# Nanobody designs against an Achromobacter TlpA disulfide reductase family protein

Target sequence: NPPPPPLVLPDLSGREQKLAAWRGNVVIVSFWATWCDPCRDEIPLMSAMAKRHREEGLRLVAVNVGEALGKITTFLAKWPVAGTVLHDRNSTVSKKWDAVGLPANYLVDRGGSIRHWHLGALDWKAANVTSVVTRMLRA

Starting nanobody, numbered sequentially rather than by an antibody scheme: QVQLVESGGGLVQAGGSLRLSCAASGIDFDDLSMAWYRQDPGKQRALVARISLTGWARYDDSVKGRFTISRDNAKNTVHLQMNSLKPEDTAVYYCNAVTFLRGDNYWGQGTQVTVSS

This is the structural model for those sequences.
């Protein structure tokens, strides 16, 4: 299992965040944009999952791809994310993570390895998706 | 105008190797995420391997350790080195290109790989 590419990006307050700081947690890393309708549809489902498994160590890190801060904050006022939102203004991290088909979702295990990845929409309510997440939490 | 042309398929005995190639034209290759998919009769195409614009490769679990995806930006090509082939690897293999962010999707014509026992 190869390590993920580096992920070091500011949050919406401008504070630098590193994926490595989430070690010990299972992390959903989700690349999205305000123009991506399937991304919008997934946000409440991913947020619900993150809330449900918070005490078990599930965290959501949502990376906005290449948009201005004002556009992001306006969008999130209507469609809040239950997790950390990071700002990839120049799409540099998104390119390294190959986030070509939005949404792009990666499941990172507690040791920082990508165990599962998917380009395009996921049904976060589907049993096959939920079982993968719970297995990673129990590992 | 965008063309993806696969080559290198064919018949091979189990345990053997093949190298698939895909040449891209009509588009800036450096901006493409490249992949190989396979299609079994009656099924939808399934991802085999993908390589990012910057060379980060990922594989389906069934081919890890046996297949290697690579790209040669100077020649506008992507390759799939297929080693230790099994009869289960028999399928039509398709080259796929996706433009970063816009997500424009391009497909080659497919090349048959047949692995005999």
């Amino acid at each position: 299992n190869p390590p993920p590419p580096p992920l070091v990006l500011p949050d919406l307050s401008g504070r630098e965040q590193k994926l490595a700081a989430w070690r010990g947690n299972v992390v959903i890393v989700s690349f999205w944009a305000t123009w991506c309708d399937p991304c919008r549809d997934e946000i409440p489902l991913m947020s619900a999952m993150a809330k449900r498994h918070r005490e078990e160590g599930l965290r959501l890190v949502a990376v906005n791809v290449g948009e201005a801060l004002g556009k992001i904050t306006t969008f999130l006022a209507k469609w809040p994310v239950a997790g950390t939102v990071l700002h990839d203004r120049n799409s540099t991290v998104s390119k390294k993570w190959d986030a070509v088909g939005l949404p792009a979702n990666y499941l990172v295990d507690r040791g920082g390895s990508i165990r599962h990845w998917h380009l395009g929409a996921l049904d976060w309510k589907a049993a096959n998706v939920t079982s993968v997440v719970t297995r990673m939490l129990r590992a | 105008q965008v063309q993806l042309v696969e080559s290198g398929g064919g018949l091979v005995q189990a345990g053997g190797s093949l190298r698939l190639s895909c040449a891209a034209s009509g588009i800036d290759f450096d901006d493409l995420s490249m992949a190989w998919y396979r299609q079994d009769p009656g099924k939808q195409r399934a991802l085999v391997a993908r390589i990012s614009l910057t060379g980060w490769a990922r594989y389906d679990d069934s081919v890890k350790g046996r297949f290697t995806i690579s790209r040669d930006n100077a020649k506008n090509t992507v390759h799939l080195q297929m080693n230790s082939l099994k009869p289960e690897d028999t399928a039509v293999y398709y080259c796929n290109a996706v433009t970063f962010l816009r997500g424009d999707n391009y497909w080659g014509q497919g090349t048959q790989v047949t692995v005999s026992s």

All structures and outcomes here were computed, not measured, and real binding may differ.

## 1. S52N, L53M and T54P

These edits changed a stretch of CDR2, where S52 rested against target D98, L53 grazed target D98 and V100, and T54 grazed target K95 and K96. The combination was predicted to be strongly deleterious, so the starting nanobody remained the working design. No reliable binding pose emerged. Asparagine may have crowded D98, or proline may have bent the loop.

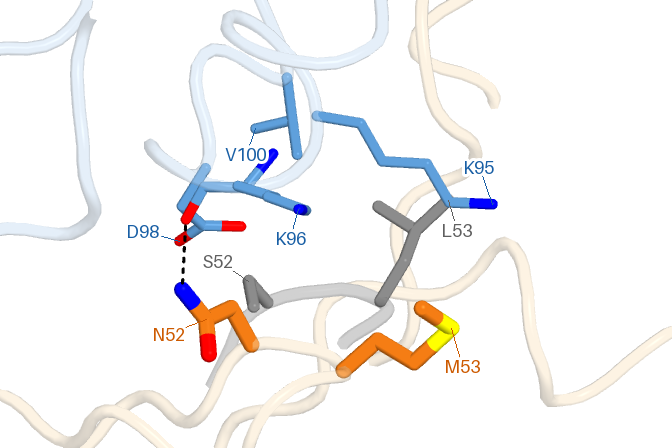
S52N and L53M near target K95, K96, D98 and V100, with old side chains gray, new ones orange and target residues blue. These views use one predicted model apiece and draw its polar contacts as dashes; a bond that most other predictions lack is treated as absent in the text.

## 2. R102K

R102, in CDR3, had no lasting contact with the target. Replacing it with lysine was predicted to be neutral and was not kept. Lysine made no steady contact either, so the edit probably just exchanged one exposed positive charge for another.

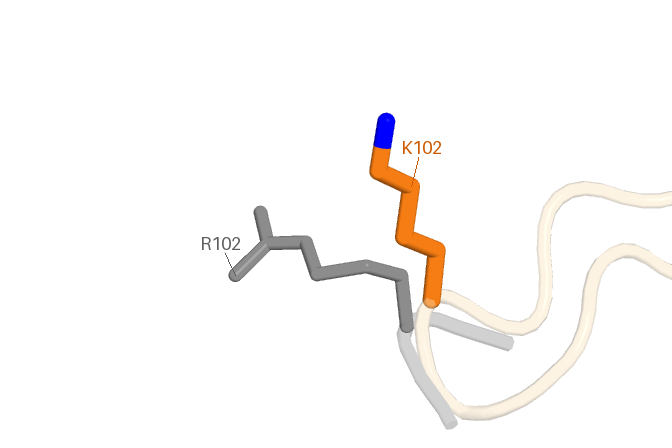
R102K, with no target residue close enough to draw.

## 3. R50L, W56Y and L101T

In CDR2, R50 lay against target W117 and L119, while W56 packed against target P5, W97, Y106 and I114. L101, in CDR3, touched target V65. Together the edits were predicted to be highly deleterious and were dropped. The model could not place the nanobody with confidence. Each replacement was smaller, suggesting lost packing surface, though no single edit could be blamed.

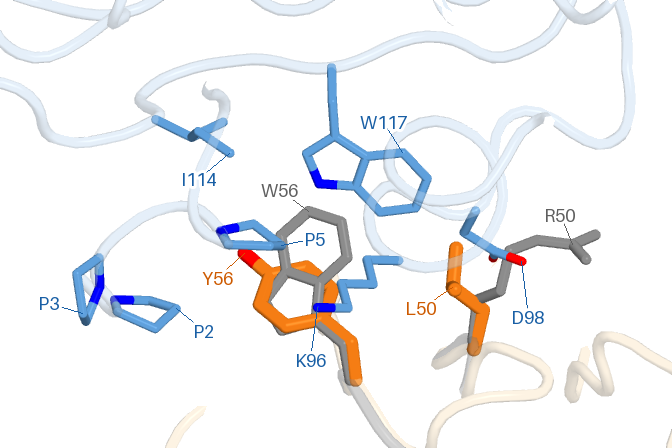
W56Y and R50L laid onto the earlier design's pose, near target P5, D98, I114 and W117.

## 4. S33G, I51L and R58P

S33, in CDR1, hydrogen-bonded to target D98 and touched target V100. In CDR2, I51 only brushed that aspartate, whereas R58 formed a salt bridge with it and also packed against target W117. A large deleterious effect was predicted, and the set was discarded. The pose became uncertain, plausibly because glycine and proline stripped D98 of its polar partners. Proline may also have distorted the backbone.

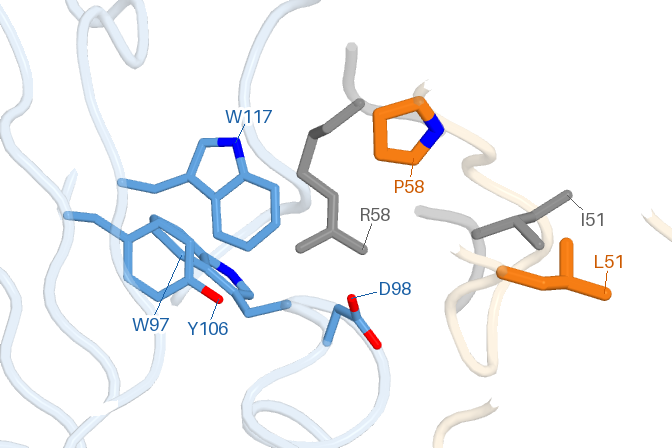
R58P and I51L near target W97, D98, Y106 and W117.

## 5. V98F

V98, at the base of CDR3, packed against target V100. The prediction for phenylalanine was neutral, and valine stayed. The ring still met target V100, which gained contact with binder R50 but lost it with S33. Binder W56 and F100 reached target D98, while F100 left target S91 and S94. The extra bulk seemed to redistribute packing without a net gain.

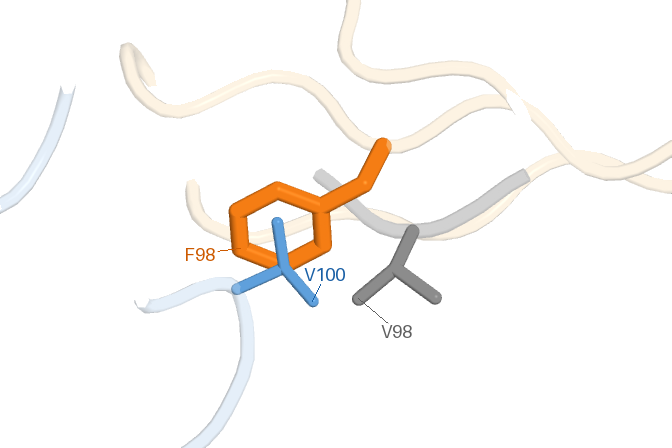
V98F beside target V100.

## 6. S33N, V98K and L101F

This design altered S33, the hydrogen-bond partner of target D98, along with V98 and L101, which covered target V100 and V65 respectively. It was predicted to be severely deleterious and was set aside. No dependable pose was found. Lysine may have put a charge against a nonpolar surface, or asparagine may not have fitted where serine did.

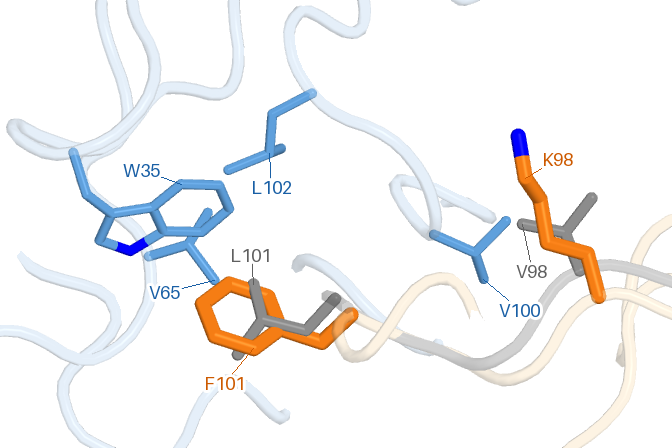
L101F and V98K near target W35, V65, V100 and L102.

## 7. D28T, R102K and N105Q

D28 in CDR1, and R102 and N105 in CDR3, all lacked steady target contacts. The edits were predicted to be neutral overall, leaving the working design as it was. The replacements also stayed clear of the target, consistent with these positions tolerating polar substitutions.

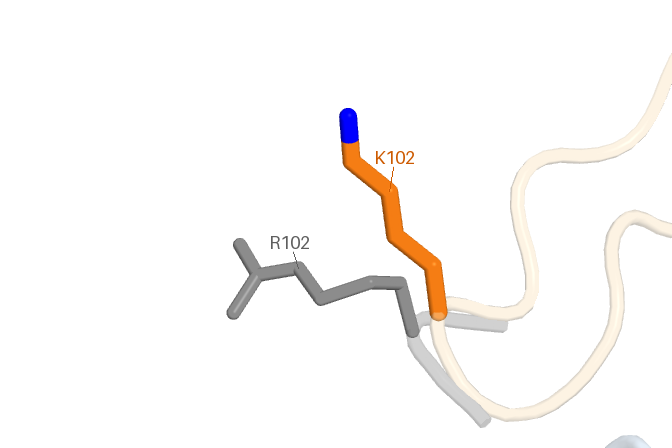
The R102K edit of this design, with no target residue within drawing range.

## 8. S52L

The small CDR2 residue S52 sat directly against target D98. On its own, leucine was predicted to be strongly deleterious, and serine was retained. The nanobody no longer had a credible pose. As design 1 had also enlarged this residue and lost the pose, the likeliest reading was that there was little room beside the aspartate.

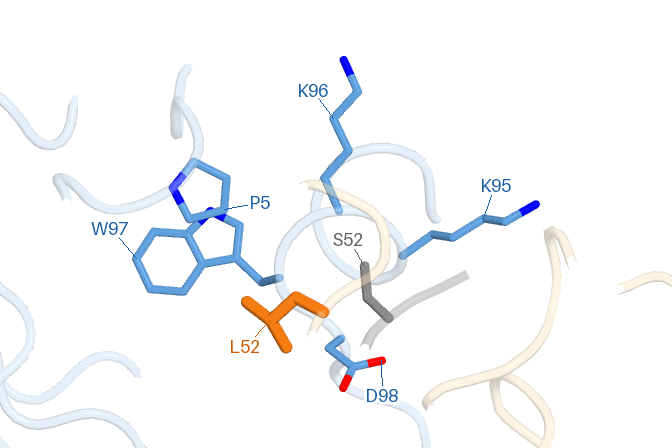
S52L near target K95, K96, W97 and D98.

## 9. F100L

F100, in CDR3, spread across target S91, S94, K95 and V100, on and around a helix. Leucine was predicted to be highly deleterious and was rejected. It held on to target K95 and V100 but missed the serines, and neighboring L101 came away from target V65. A short, branched side chain apparently could not cover the surface that the flat ring had.

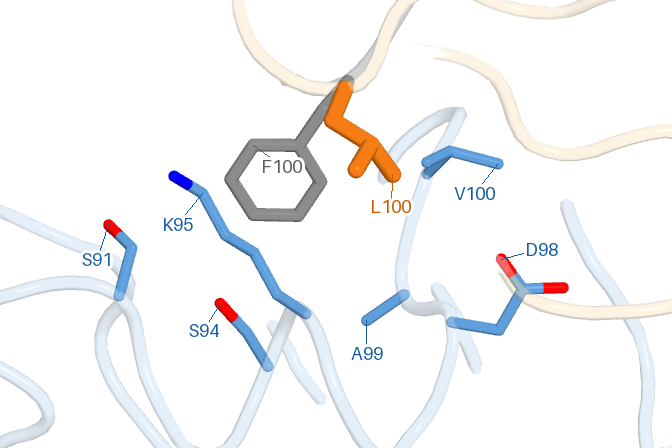
F100L near target S91, S94, K95 and V100.

## 10. F100M

Here methionine replaced the same ring over target S91, S94, K95 and V100. The edit was predicted to be deleterious, though less so than leucine, and was not adopted. The same contacts disappeared, including that of binder L101 with target V65, so contacts did not explain the milder penalty. Methionine's flexibility may have let it adapt better.

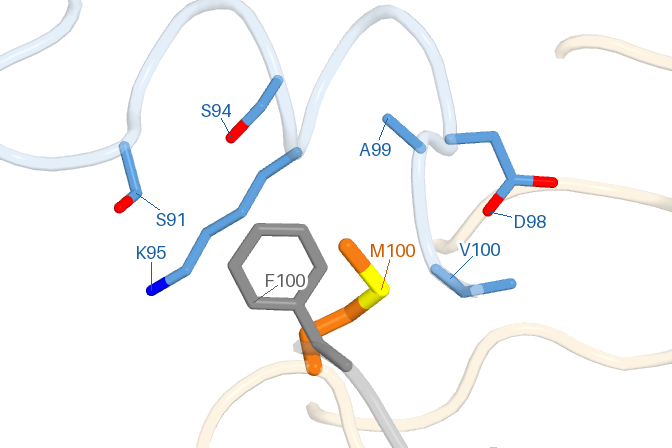
F100M near target S91, S94, K95 and V100.

## 11. R50K

R50 packed against W117 and L119 on a target strand. The swap to lysine preserved the charge but was predicted to be deleterious, so arginine stayed. Lysine kept that packing and even added a salt bridge to target D98, leaving the loss unexplained by the contacts. Arginine's broad, planar tip may simply have suited the tryptophan surface better.

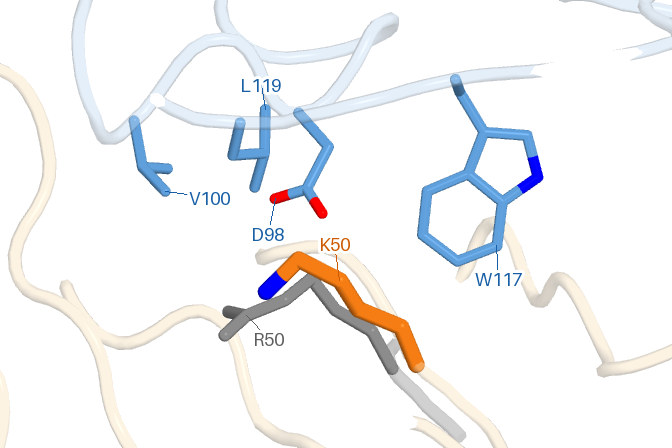
R50K near target D98, V100, W117 and L119.

## 12. T99L, F100S and L101F

Within CDR3, T99 skimmed target V100, F100 covered target S91, S94, K95 and V100, and L101 met target V65. The predicted effect was strongly deleterious, and none of the edits was kept. L99 still only skimmed target V100, and S100 made just glancing contact with target K95 and V100. F101 retained target V65 and took over S91, S94 and K95, but a ring supplied from the next position did not appear to compensate.

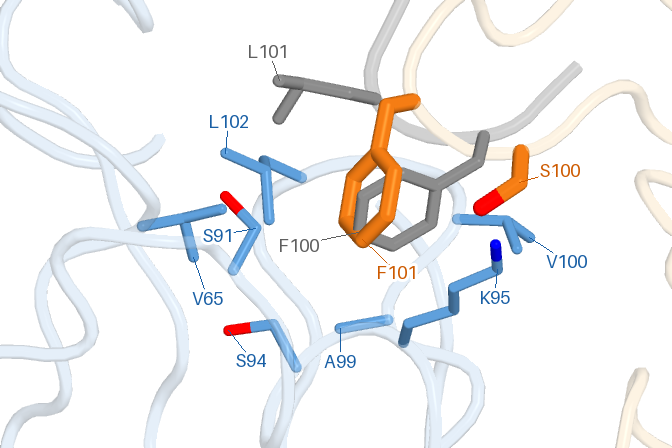
L101F and F100S near target V65, S91, S94, K95 and V100.

## 13. F100Y

This edit added a hydroxyl to the ring lying on target S91, S94, K95 and V100. It was predicted to be deleterious, and phenylalanine remained. Tyrosine hydrogen-bonded to target S94 and the backbone of K95, and kept the packing except at S91. The new bonds may not have repaid the cost of removing water from the hydroxyl or shifting the ring.

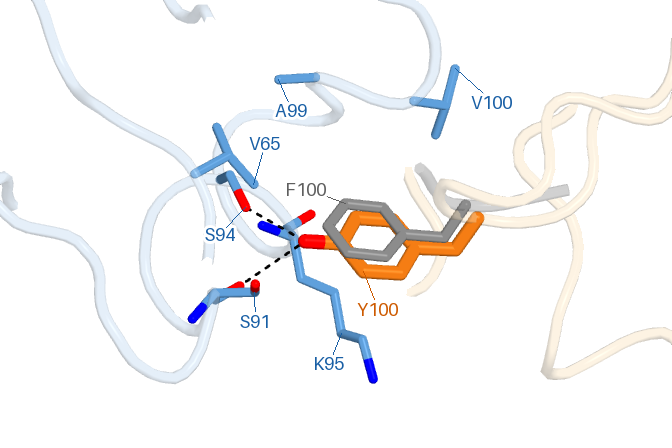
F100Y near target S91, S94, K95 and V100.

## 14. R58I, F100I and L101I

Isoleucine replaced R58, which paired with target D98 and lay on target W117; F100, which covered the patch around target K95; and L101, which touched target V65. The design was predicted to be severely deleterious and was abandoned. Its pose could not be trusted. Losing a salt bridge and the aromatic ring together probably weakened both CDR2 and CDR3 contacts.

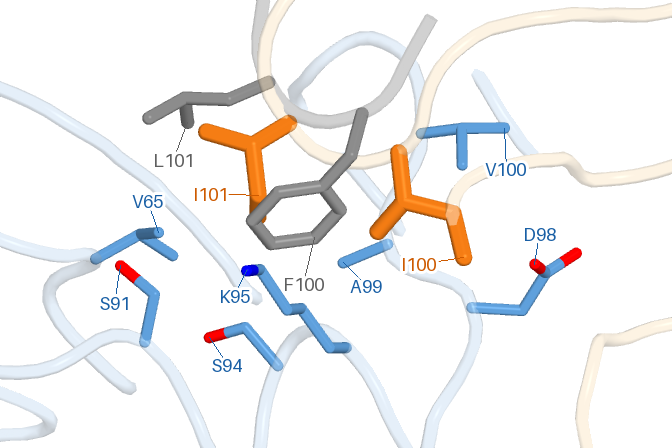
F100I and L101I near target V65, S91, S94, K95 and V100.

## 15. A57G, G103N and N105E

A57 in CDR2 and N105 in CDR3 had no steady target contact, and G103 in CDR3 only brushed target V100. This set was predicted to be beneficial and became the working design. G57 lightly touched target P2, while N103 and E105 made no lasting contact. Elsewhere, binder F100 reached target V65 and the backbone of R102 hydrogen-bonded to that of target V100, although S33 and F100 stopped packing on V100. The gain may have come from loop repositioning, but could not be assigned to one edit.

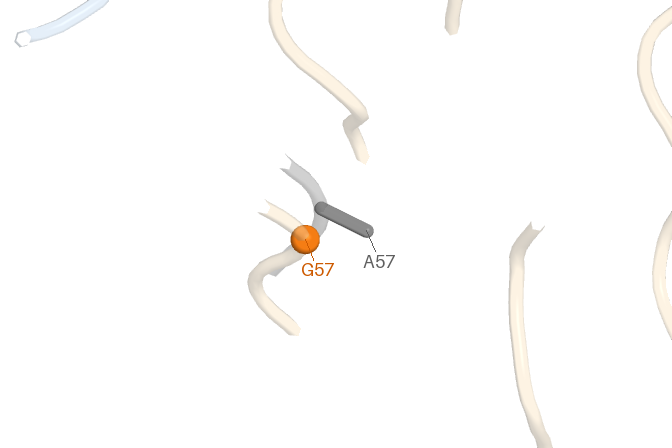
A57G, with no target residue close enough to draw.

## 16. T99I

In the new working design, CDR3 residue T99 still only grazed target V100. The prediction for isoleucine was beneficial, and the edit was carried forward. Its own contact remained marginal, but binder L101 now packed against target G101 and the backbone bond from R102 to target V100 disappeared. Isoleucine branches like threonine but is nonpolar, and it may have helped indirectly by reseating CDR3.

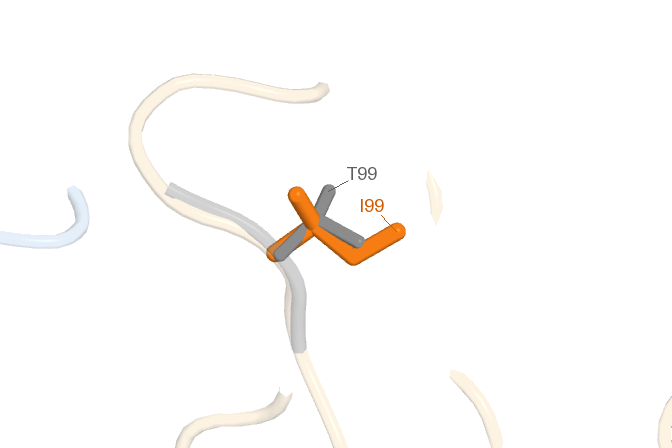
T99I, with no target residue within drawing range.

## 17. D28N, L53Y and R102Q

By this point D28 in CDR1 and L53 in CDR2 had no steady target contact, and R102 in CDR3 brushed target V100. The edits were predicted to be beneficial and were all taken into the working design. Y53 packed against target K95 and K96, while N28 and Q102 engaged no more than their predecessors. Binder D31 gained a salt bridge to target K95 and W56 reached target D98, though F100 left target V65. An aromatic ring suits the long hydrocarbon stems of lysines, making Y53 a plausible contributor, but it was never tested alone.

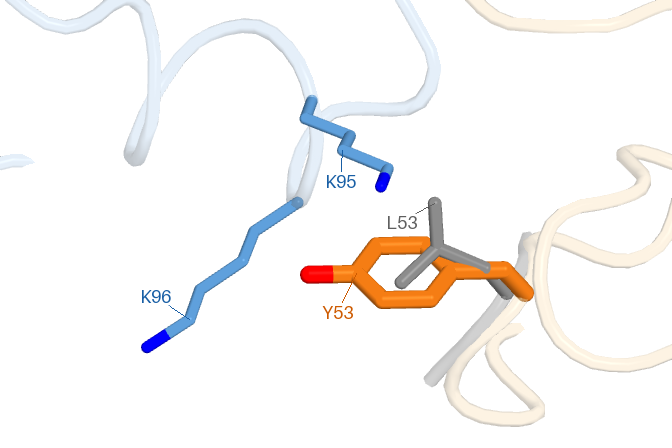
L53Y beside target K95 and K96.

## 18. L101P

CDR3 residue L101 now packed against target L102 and formed a backbone hydrogen bond with target V100. Proline was predicted to be deleterious, so the working design stood. P101 made no steady contact, and new contacts from binder R50 and N103 to target V100 did not make up for it. Proline lacks a backbone NH and constrains the loop, either of which could have broken the backbone pairing.

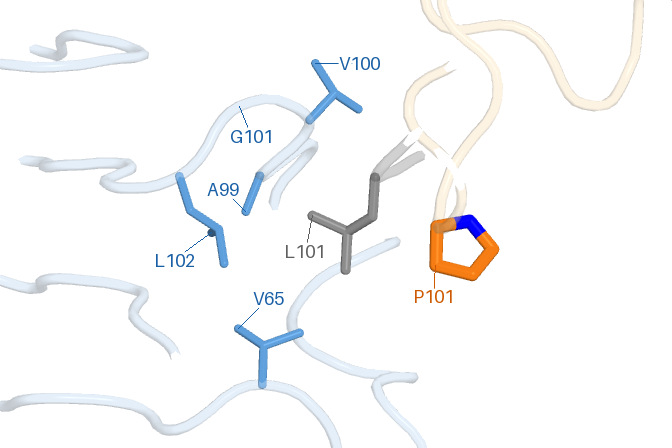
L101P near target V65, V100, G101 and L102.

## The final design

Design 17 was the best overall, carrying D28N, L53Y, A57G, T99I, R102Q, G103N and N105E. It was predicted to be far better than the starting nanobody, with a confidently modelled interface.

Final sequence: QVQLVESGGGLVQAGGSLRLSCAASGINFDDLSMAWYRQDPGKQRALVARISYTGWGRYDDSVKGRFTISRDNAKNTVHLQMNSLKPEDTAVYYCNAVIFLQNDEYWGQGTQVTVSS

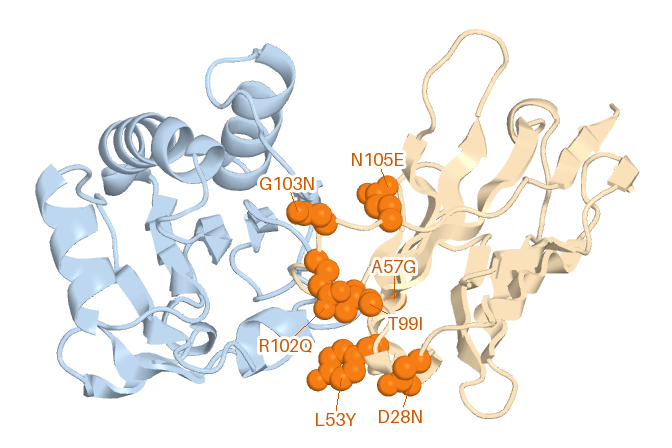
The final complex, with the target pale blue, the binder pale orange and side chains that differ from the start as orange spheres.

## What this target wants from a binder

The predictions favored surrounding target D98 with a hydrogen bond from S33, a salt bridge from R58 and a small residue at binder position 52. They also favored W56 against target P5, W97, Y106 and I114, and arginine over lysine at binder position 50, against target W117 and L119. Framework L47 added packing on W117. The support for S33, W56 and R58 came only from contacts and combined edits.

Around target S94 and K95, phenylalanine at binder position 100 beat every replacement tried, and the best design added Y53 and an acidic D31 against the helix's lysines. Along the following target loop, the models favored a nonpolar binder residue 98, isoleucine at 99, and a leucine at 101 able to pair its backbone with target V100.

The changes to avoid, on these predictions, were bulk at binder position 52, losing or hydroxylating the ring at 100, and proline at 101. An extra hydrogen bond or salt bridge did not guarantee a gain, and every improvement came from editing residues that had barely engaged the target, if at all.